# A nanobody against a Desulfobacterales Hpt domain

A single phenylalanine stands among the leucines and alanines of the binding site on our target, an Hpt domain-containing protein from Desulfobacterales. The site is mostly helical, with a cluster of acidic residues to one side. All structures and binding outcomes here were computed predictions, and none was measured.

Target sequence: MNFKEMGANLGLDEDEFRELVELFIMSVGAEIKKLQQGLTVADAEQVMQCAHAIKGAAGNLGIMDVSDSANTIENQATNKDLTHVAQVVETLKEQFAVVQASVSS

Starting nanobody: QVQLVESGGGLVQAGGSLRLSCGASGTTIRVHDMGWYRQASGKQRELVASITFFDSTDYADSVKGRFTISRDNAKNTVYLQMNSLKPEDTAVYYCKAEGPLRRRGADYWGQGTQVTVSS

Structure prediction before any mutation:
């Protein structure tokens, strides 16, 4: 999706929506780092809390691939099943990198 | 014109529960940071709970574990679930909307709803 259409769905112009995406990148980037730290020490609560924040931010902007990946991680962490989380985290990071690249264009 | 309208306040016995609602019009809450503040008689207004547009939440220490902030973007409404209420929770509760966006950076406040907790 382009920023103009996504912004219009929220009643924002393209520049306003681009500003939200820049804030999203800063905040979600920090949450991904905290999530990975929690995964390293097997802290399911930290993984769950970070994934919840990422899911909410992405969902509010309509970035649904990121939101869906974060939802999967949150569910796994809520059930204290971290076995497959690392795999989904790598998918999430790839999806996030696409968002980062879209702002640079 | 942005308006925030709180409801759900009232008189409740200590240990009871209330759910406050903040209905918004003239804006969409999903692009705002939202918060609940309270002001007891003779005191300064204090933050009770906040939820960012990222759905990250934060709470005052005095209410952690008892209060839960949430939002329903489809209903354009923010909630405060208040459990295990204490007399010291007695205050006027205010809803606030603030934006991270520079062009929408104005703060908006509701009129407030009274919560009174009897012992």
């Amino acid at each position: 999706m382009n920023f103009k259409e996504m912004g219009a769905n929220l009643g924002l112009d393209e520049d306003e929506f681009r500003e939200l995406v820049e804030l999203f990148i800063m905040s979600v980037g920090a949450e991904i780092k905290k999530l990975q730290q929690g995964l390293t020490v097997a802290d399911a609560e930290q993984v769950m809390q970070c994934a919840h924040a990422i899911k909410g931010a992405a969902g509010n902007l309509g970035i649904m691939d990121v939101s869906d990946s974060a939802n999967t991680i949150e569910n796994q962490a809520t059930n204290k099943d971290l076995t497959h989380v690392a795999q989904v985290v790598e998918t999430l990071k790839e999806q996030f990198a696409v968002v980062q690249a879209s702002v640079s264009s | 014109q942005v308006q925030l309208v709180e409801s759900g306040g009232g008189l409740v016995q200590a240990g009871g529960s209330l759910r406050l609602s903040c209905g918004a019009s003239g804006t969409t809450i999903r692009v705002h940071d939202m918060g609940w503040y309270r002001q007891a008689s003779g005191k300064q207004r204090e933050l009770v709970a906040s939820i960012t547009f990222f759905d990250s939440t934060d709470y005052a220490d005095s209410v952690k574990g008892r209060f839960t902030i949430s939002r329903d973007n489809a209903k354009n409404t923010v909630y405060l679930q208040m459990n295990s209420l204490k007399p010291e929770d007695t205050a006027v509760y205010y809803c606030k909307a603030e934006g991270p966006l520079r062009r929408r950076g104005a703060d908006y406040w509701g009129q407030g709803t009274q919560v009174t907790v009897s012992s």

Residues are numbered sequentially along each chain, without an antibody numbering scheme. Each candidate was built on the baseline, the best design up to that point, and compared with it.

## The CDR2 aromatic pair and its neighbours

The candidate with Val31 to Ile, Phe53 to His and Arg102 to Tyr behaved as a compromised binder in the prediction. In the baseline, Val31 in CDR1 had grazed target Leu10 and Leu12, Phe53 in CDR2 had rested against target Leu20 and Leu61, and Arg102 in CDR3 had formed a salt bridge with target Glu19. The candidate could not be placed reliably, so its contacts were unknown. A more polar ring and a lost charge were both plausible costs.

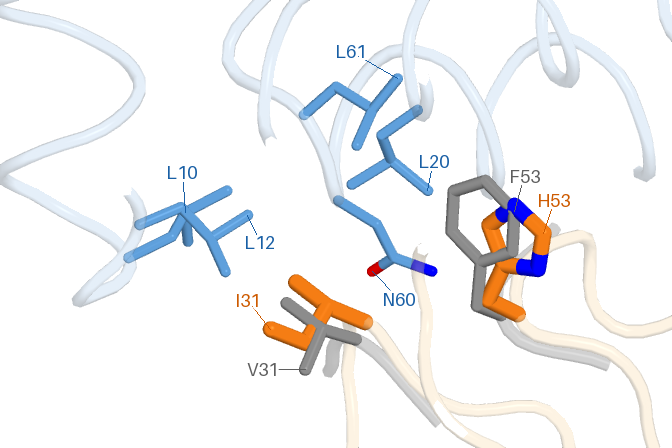
Phe53 to His and Val31 to Ile near target Leu12, Leu20 and Leu61, with old side chains gray, new ones orange and target residues blue. These views use one predicted model apiece and draw its polar contacts as dashes; the text follows the consensus of the predictions, so the two can differ.

Our model estimated that Val31 to Thr, His32 to Asn and Phe54 to Tyr diminished binding. His32 in CDR1 had made no lasting contact, whereas Phe54 in CDR2 had lain against target Leu23, Phe24 and Ala57. That nonpolar patch may have suited a hydroxyl poorly, though no dependable pose emerged to show it.

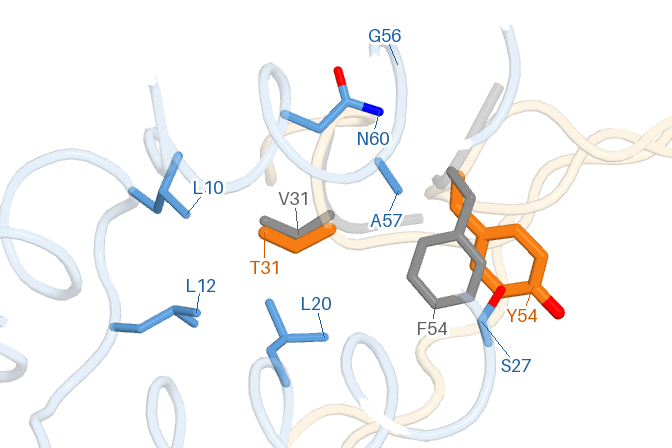
Phe54 to Tyr and Val31 to Thr, with target Leu10, Leu12, Ser27 and Ala57.

When Phe53 to His, Phe54 to Trp and Arg104 to His were introduced, the predicted complex was weaker. Arg104 in CDR3 had paired with target Glu16, touched Leu12 and hydrogen-bonded to the Gly11 backbone. Histidine is shorter and mostly neutral, and tryptophan may have crowded the Phe54 site, but the binding position was too uncertain to tell.

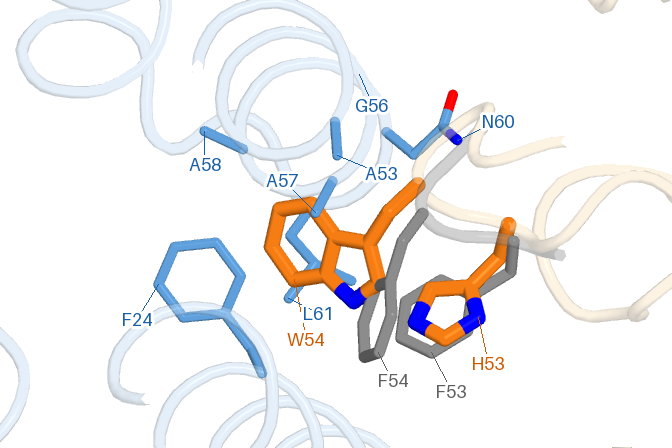
Phe54 to Trp and Phe53 to His, laid onto the baseline pose beside target Phe24, Ala57 and Leu61.

Following Phe53 to Gly, Asp55 to Tyr and Arg103 to Asp, the complex showed impaired binding in the model. Glycine removed the ring that had covered two target leucines, and Asp55 in CDR2 had only brushed target Gly56 and Asn60. Arg103 in CDR3 had bridged to target Asp13, so aspartate there probably invited repulsion. No clear arrangement was found.

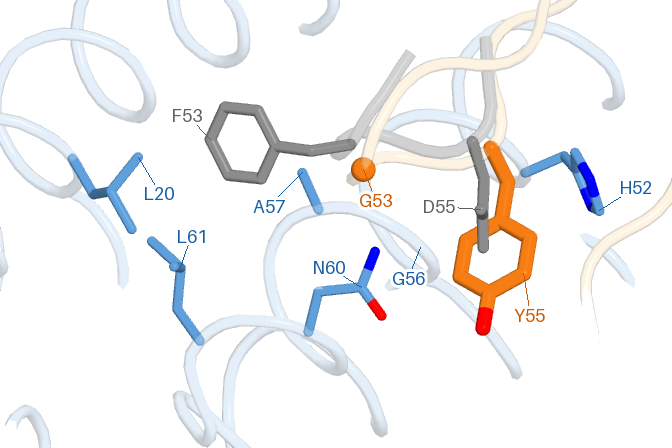
Phe53 to Gly and Asp55 to Tyr, overlaid on the baseline pose near target Leu20, Gly56 and Asn60.

The candidate carrying Thr28 to Leu, Phe54 to Leu and Pro100 to Gly was predicted to be a poorer binder. Thr28 in CDR1 had lightly met target Leu10, and Pro100 in CDR3 had leaned on target Leu23. The substitutions at 54 and 100 both trimmed nonpolar surface facing that leucine, a possible reason why the candidate found no settled position.

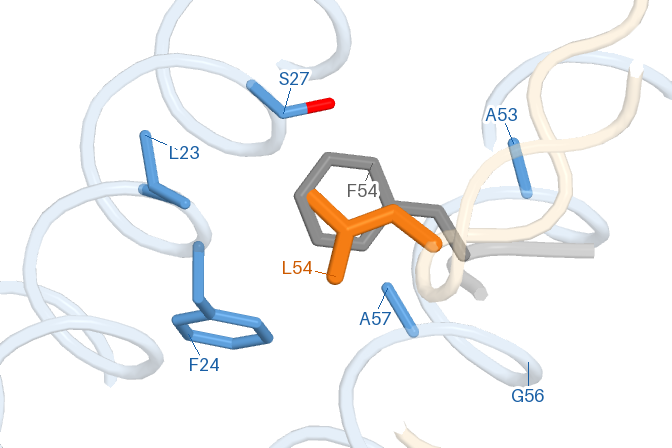
Phe54 to Leu, with target Leu23, Phe24 and Ala57.

By our model's estimate, Phe53 to Asp, Phe54 to Tyr and Arg102 to Tyr reduced binding. Aspartate put a charge where the baseline had faced target leucines, while tyrosine at 102 gave up the ionic pairing with target Glu19. Either could have been costly, and the docking was again unreliable.

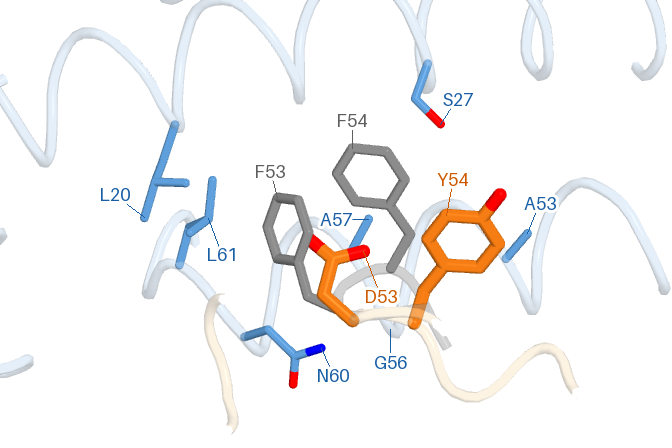
Phe54 to Tyr and Phe53 to Asp, with target Leu20, Ala57 and Leu61.

With Phe54 to Leu, Pro100 to Ser and Arg103 to Asn in place, the modelled complex was weaker. Two side chains that had met target Leu23 became smaller or more polar, and asparagine could not reproduce the salt bridge to target Asp13. Without a trustworthy pose, these effects could not be separated.

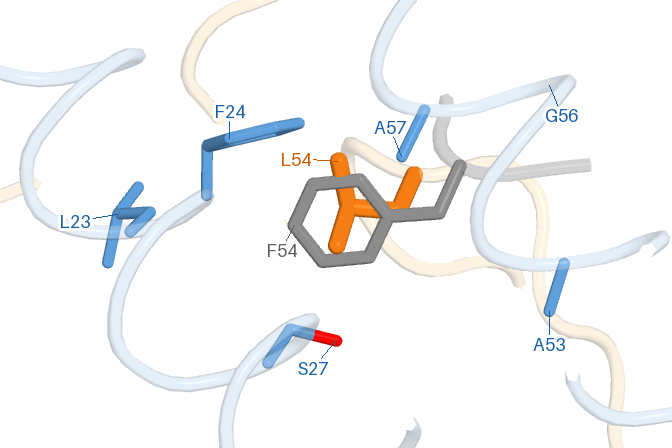
Phe54 to Leu beside target Leu23, Phe24 and Ser27.

## CDR3 and the acidic patch

After Phe54 to Pro, Leu101 to Asn and Arg102 to Tyr, predicted binding was impaired. Leu101 in CDR3 had nestled among target Leu12, Glu16, Glu19 and Leu20, where an amide would offer less hydrophobic surface. Proline also removed a ring and may have strained CDR2. The model could not settle on a placement.

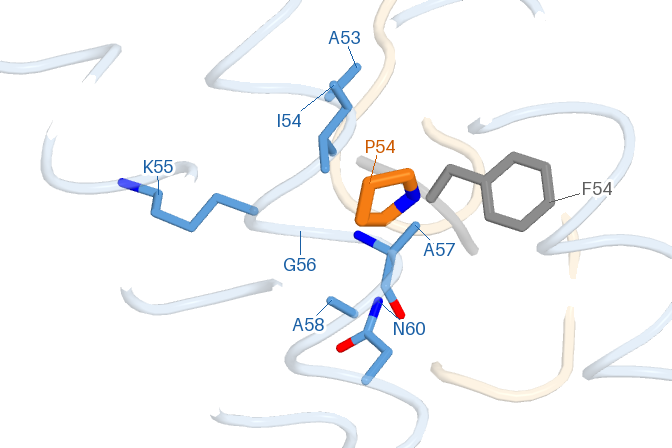
Phe54 to Pro, laid onto the baseline pose near target Ala53, Ala57 and Asn60.

The combination of Arg30 to Lys, Arg102 to Tyr and Arg104 to Asp behaved as a compromised binder in the model. Arg30 in CDR1 had lain against target Leu10, and lysine kept its charge. CDR3, however, lost its positive partners for target Glu19 and Glu16 and gained a negative charge. That mismatch seemed the likelier problem, although no pose was firm enough to check.

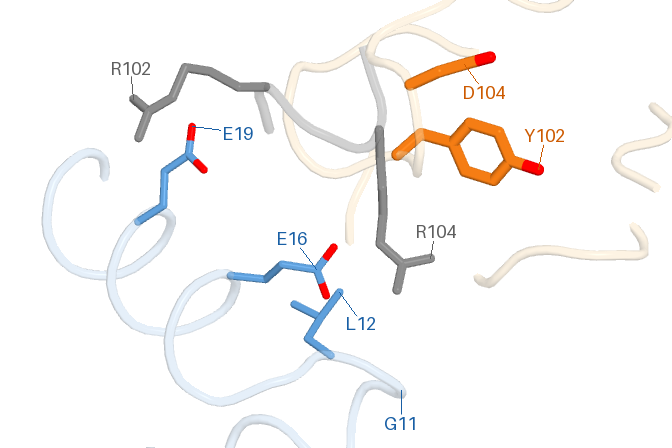
Arg102 to Tyr and Arg104 to Asp, overlaid on the baseline pose beside target Glu16 and Glu19.

Our model estimated that Arg30 to Asp, Leu101 to Phe and Arg104 to Gly lowered binding. Glycine erased the side chain that had reached target Gly11, Leu12 and Glu16, and aspartate brought a short, charged group toward target Leu10. Phenylalanine kept position 101 hydrophobic, but its fit could not be judged in so uncertain a complex.

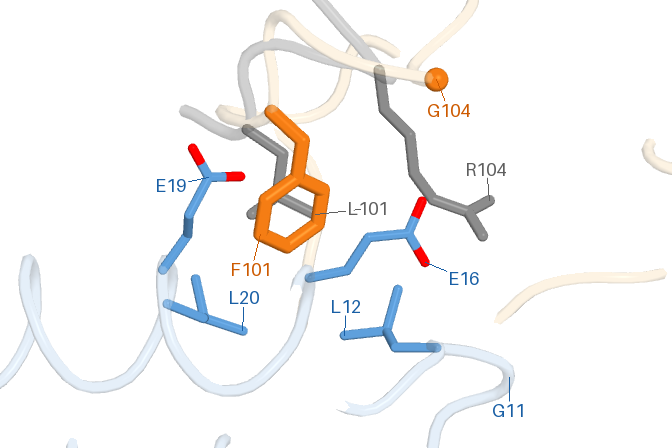
Leu101 to Phe and Arg104 to Gly, with target Leu12, Glu16 and Leu20.

## The leucine surface

When Arg30 to Asp, Phe53 to Tyr and Arg104 to Gly were introduced, the computed complex was weaker and its geometry unresolved. Tyrosine preserved the ring that had faced target Leu20 and Leu61. This candidate shared both arginine losses with the previous one, which cast suspicion on that pair without singling out either.

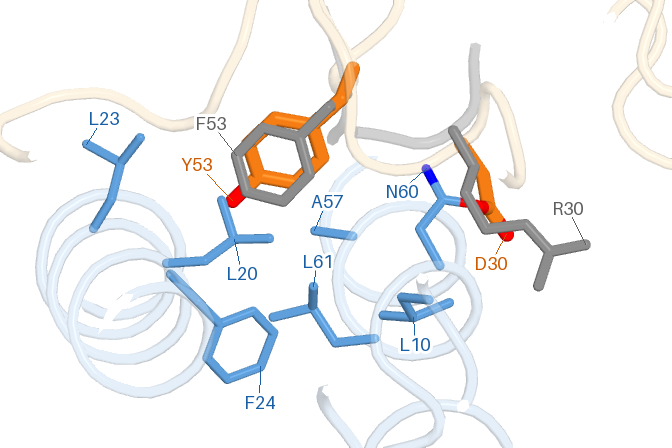
Phe53 to Tyr and Arg30 to Asp, with target Leu10, Leu20 and Leu61.

Following Asp33 to Asn, Phe53 to Tyr and Pro100 to Val, the complex showed improved predicted binding, and this candidate became the baseline. Tyr53 kept the contact with target Leu20 and the backbone hydrogen bond to Asn60, while trading Leu61 for Leu23. Val100 met target Leu23 as proline had, and binder Leu101 lost touch with target Leu12.

Position 33 in CDR1 stayed clear of the target, though removing its negative charge may have helped near an acidic surface. The contacts did not clearly explain the gain, but they showed that tyrosine could be accommodated at 53.

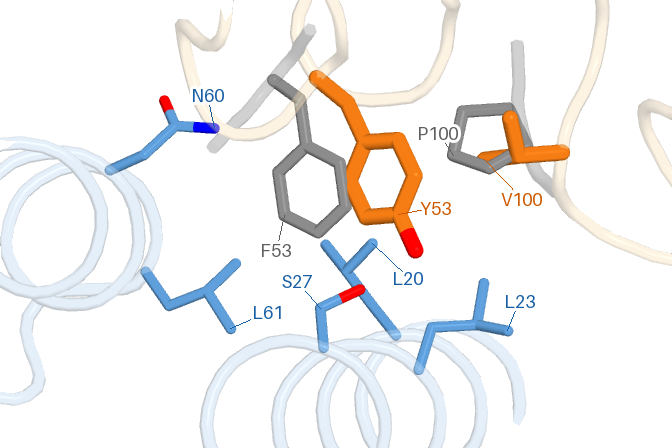
Phe53 to Tyr and Pro100 to Val, with target Leu20, Leu23 and Leu61.

The candidate with Tyr53 to Thr, Phe54 to Gly and Arg102 to Glu was predicted to be a severely compromised binder, with no credible placement. It lacked both CDR2 rings, which together had covered target Leu20, Leu23, Phe24, Ser27 and Ala57. It also turned the partner of target Glu19 into a like charge, so hydrophobic and ionic anchors were probably lost together.

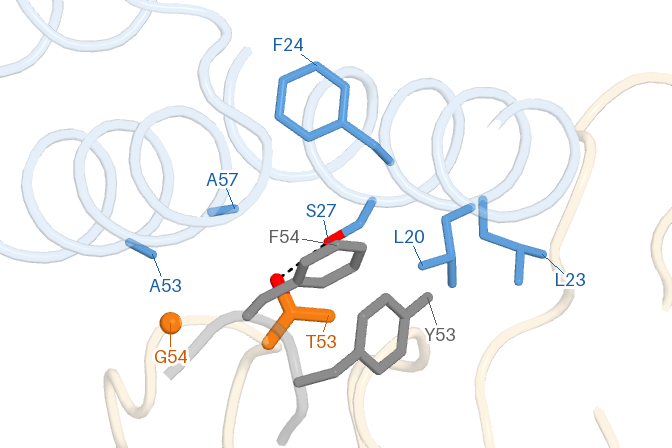
Phe54 to Gly and Tyr53 to Thr, with target Leu20, Leu23, Phe24 and Ala57.

## The centre and rim of the site

Our model estimated that Val31 to Asp, Ser56 to Ile and Leu101 to Phe greatly boosted binding, and all three were carried into the new baseline. Ser56 in CDR2 had made no persistent contact, but isoleucine reached target Ser27 and Glu31. Leu101 had touched target Glu19 and Leu20, whereas phenylalanine spanned Leu12, Glu16 and Leu20. Asp31 gave up the contact valine had made with target Leu12.

The nanobody also shifted. Its Phe54 gained target Leu61, and target Lys34 formed a hydrogen bond with the binder's Thr57 backbone and a salt bridge with its Asp58. Binder Arg30 left target Leu10, and Tyr53 lost target Leu23 and Asn60. Larger nonpolar side chains at 56 and 101 plausibly supported the new position, though no substitution was tested alone.

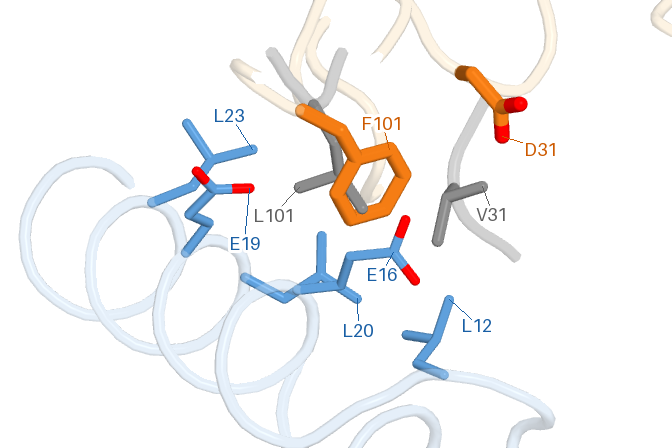
Leu101 to Phe and Val31 to Asp, with target Leu12, Glu16, Glu19 and Leu20.

When His32 to Asn, Phe101 to Leu and Ala106 to Val were introduced, the predicted complex was weaker. Position 32 in CDR1 and position 106 in CDR3 had no regular contact before or after. Leu101 retained only target Glu16, losing Leu12 and Leu20, although binder Arg104 settled against Glu16 too. This suggested that, in the shifted pose, the larger ring was better at reaching both leucines.

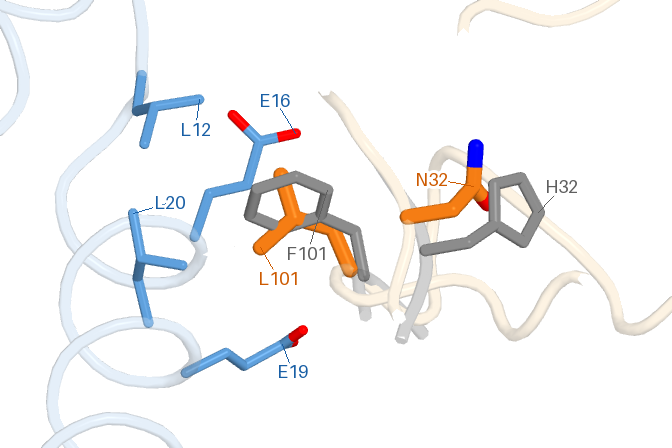
Phe101 to Leu and His32 to Asn, with target Leu12, Glu16 and Leu20.

Following Phe54 to Leu, Phe101 to Ile and Arg104 to Tyr, modelled binding was sharply impaired. Leu54 touched the same target residues as phenylalanine had, so its contacts revealed no defect. Ile101 exchanged target Leu12 for Glu19, and Tyr104 lost the salt bridge to target Glu16 without finding another partner.

The neighbouring arginines rearranged. Binder Arg103 left target Asp13 for Glu16 and the Gly11 backbone, while Arg102 lost its close packing with target Glu19 and a salt bridge to Glu22. Disruption of this charged network probably contributed.

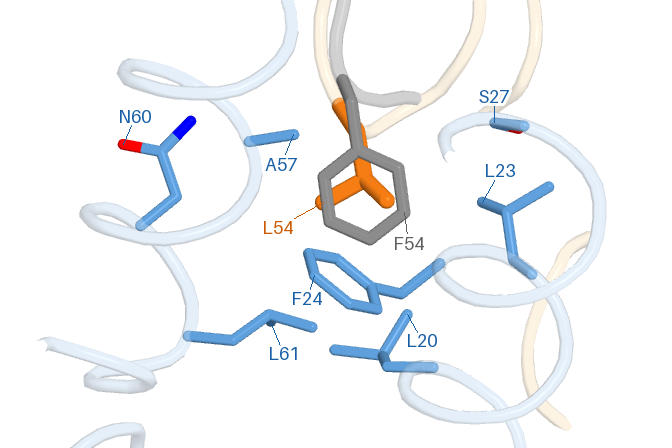
Phe54 to Leu, with target Leu23, Phe24, Ala57 and Leu61.

The candidate with Thr52 to Asn, Asp58 to Asn and Asp107 to Glu behaved as an improved binder in the prediction and became the baseline. Thr52 in CDR2 had only skimmed target Ser27, whereas the longer asparagine hydrogen-bonded to it. Asn58 held target Lys34 by a hydrogen bond in place of the salt bridge, and the binder's Thr57 backbone lost its bond to that lysine. Position 107 in CDR3 stayed away from the target. The new bond to Ser27 may have outweighed those losses, but it was not tested separately.

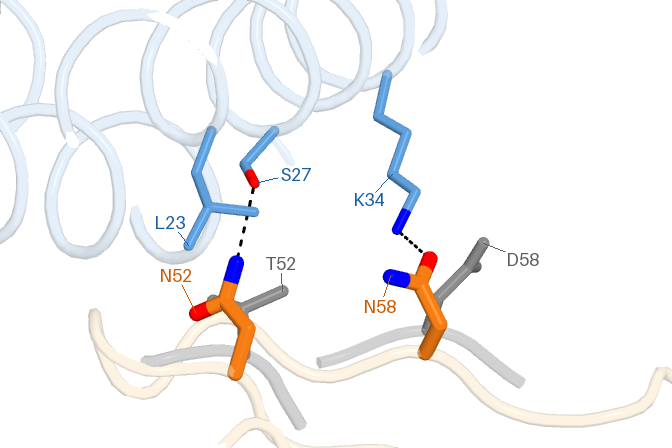
Thr52 to Asn and Asp58 to Asn, with target Leu23, Ser27 and Lys34.

## What the target favored

That last baseline was the best design overall, with a confidently modelled interface and far better predicted binding than the starting nanobody.

Final nanobody: QVQLVESGGGLVQAGGSLRLSCGASGTTIRDHNMGWYRQASGKQRELVASINYFDITNYADSVKGRFTISRDNAKNTVYLQMNSLKPEDTAVYYCKAEGVFRRRGAEYWGQGTQVTVSS

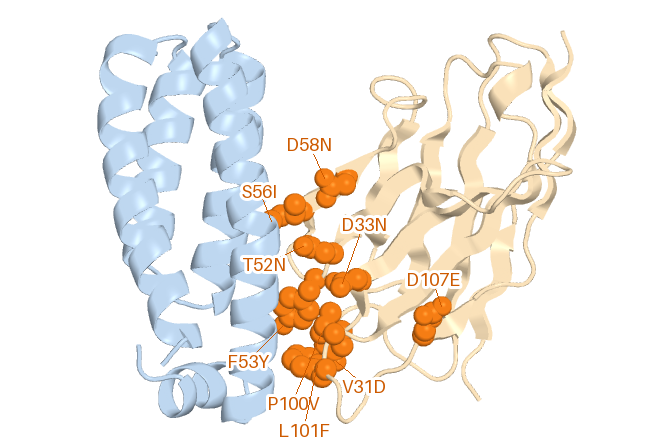
The whole final complex, with the target pale blue, the binder pale orange and side chains that differ from the start as orange spheres.

The predictions favored aromatic side chains over the target's nonpolar centre. Binder Phe54 covered target Leu23, Phe24, Ala57, Asn60 and Leu61, Tyr53 met target Leu20, and Phe101 spanned target Leu12, Glu16 and Leu20. Beside these, they favored positive charge, with binder Arg102 paired to target Glu19, Arg103 to Asp13 and Glu16, and Arg104 to Glu16. At the rim, the best design had a nonpolar Ile56 against target Ser27 and Glu31, and hydrogen-bonding asparagines at 52 and 58 for target Ser27 and Lys34.

Every candidate that replaced Phe54 or one of those three arginines fared worse, although always with other substitutions present. The predictions therefore argued against losing the rings at 53 and 54, shrinking Phe101, or putting neutral and especially acidic residues at 102 to 104.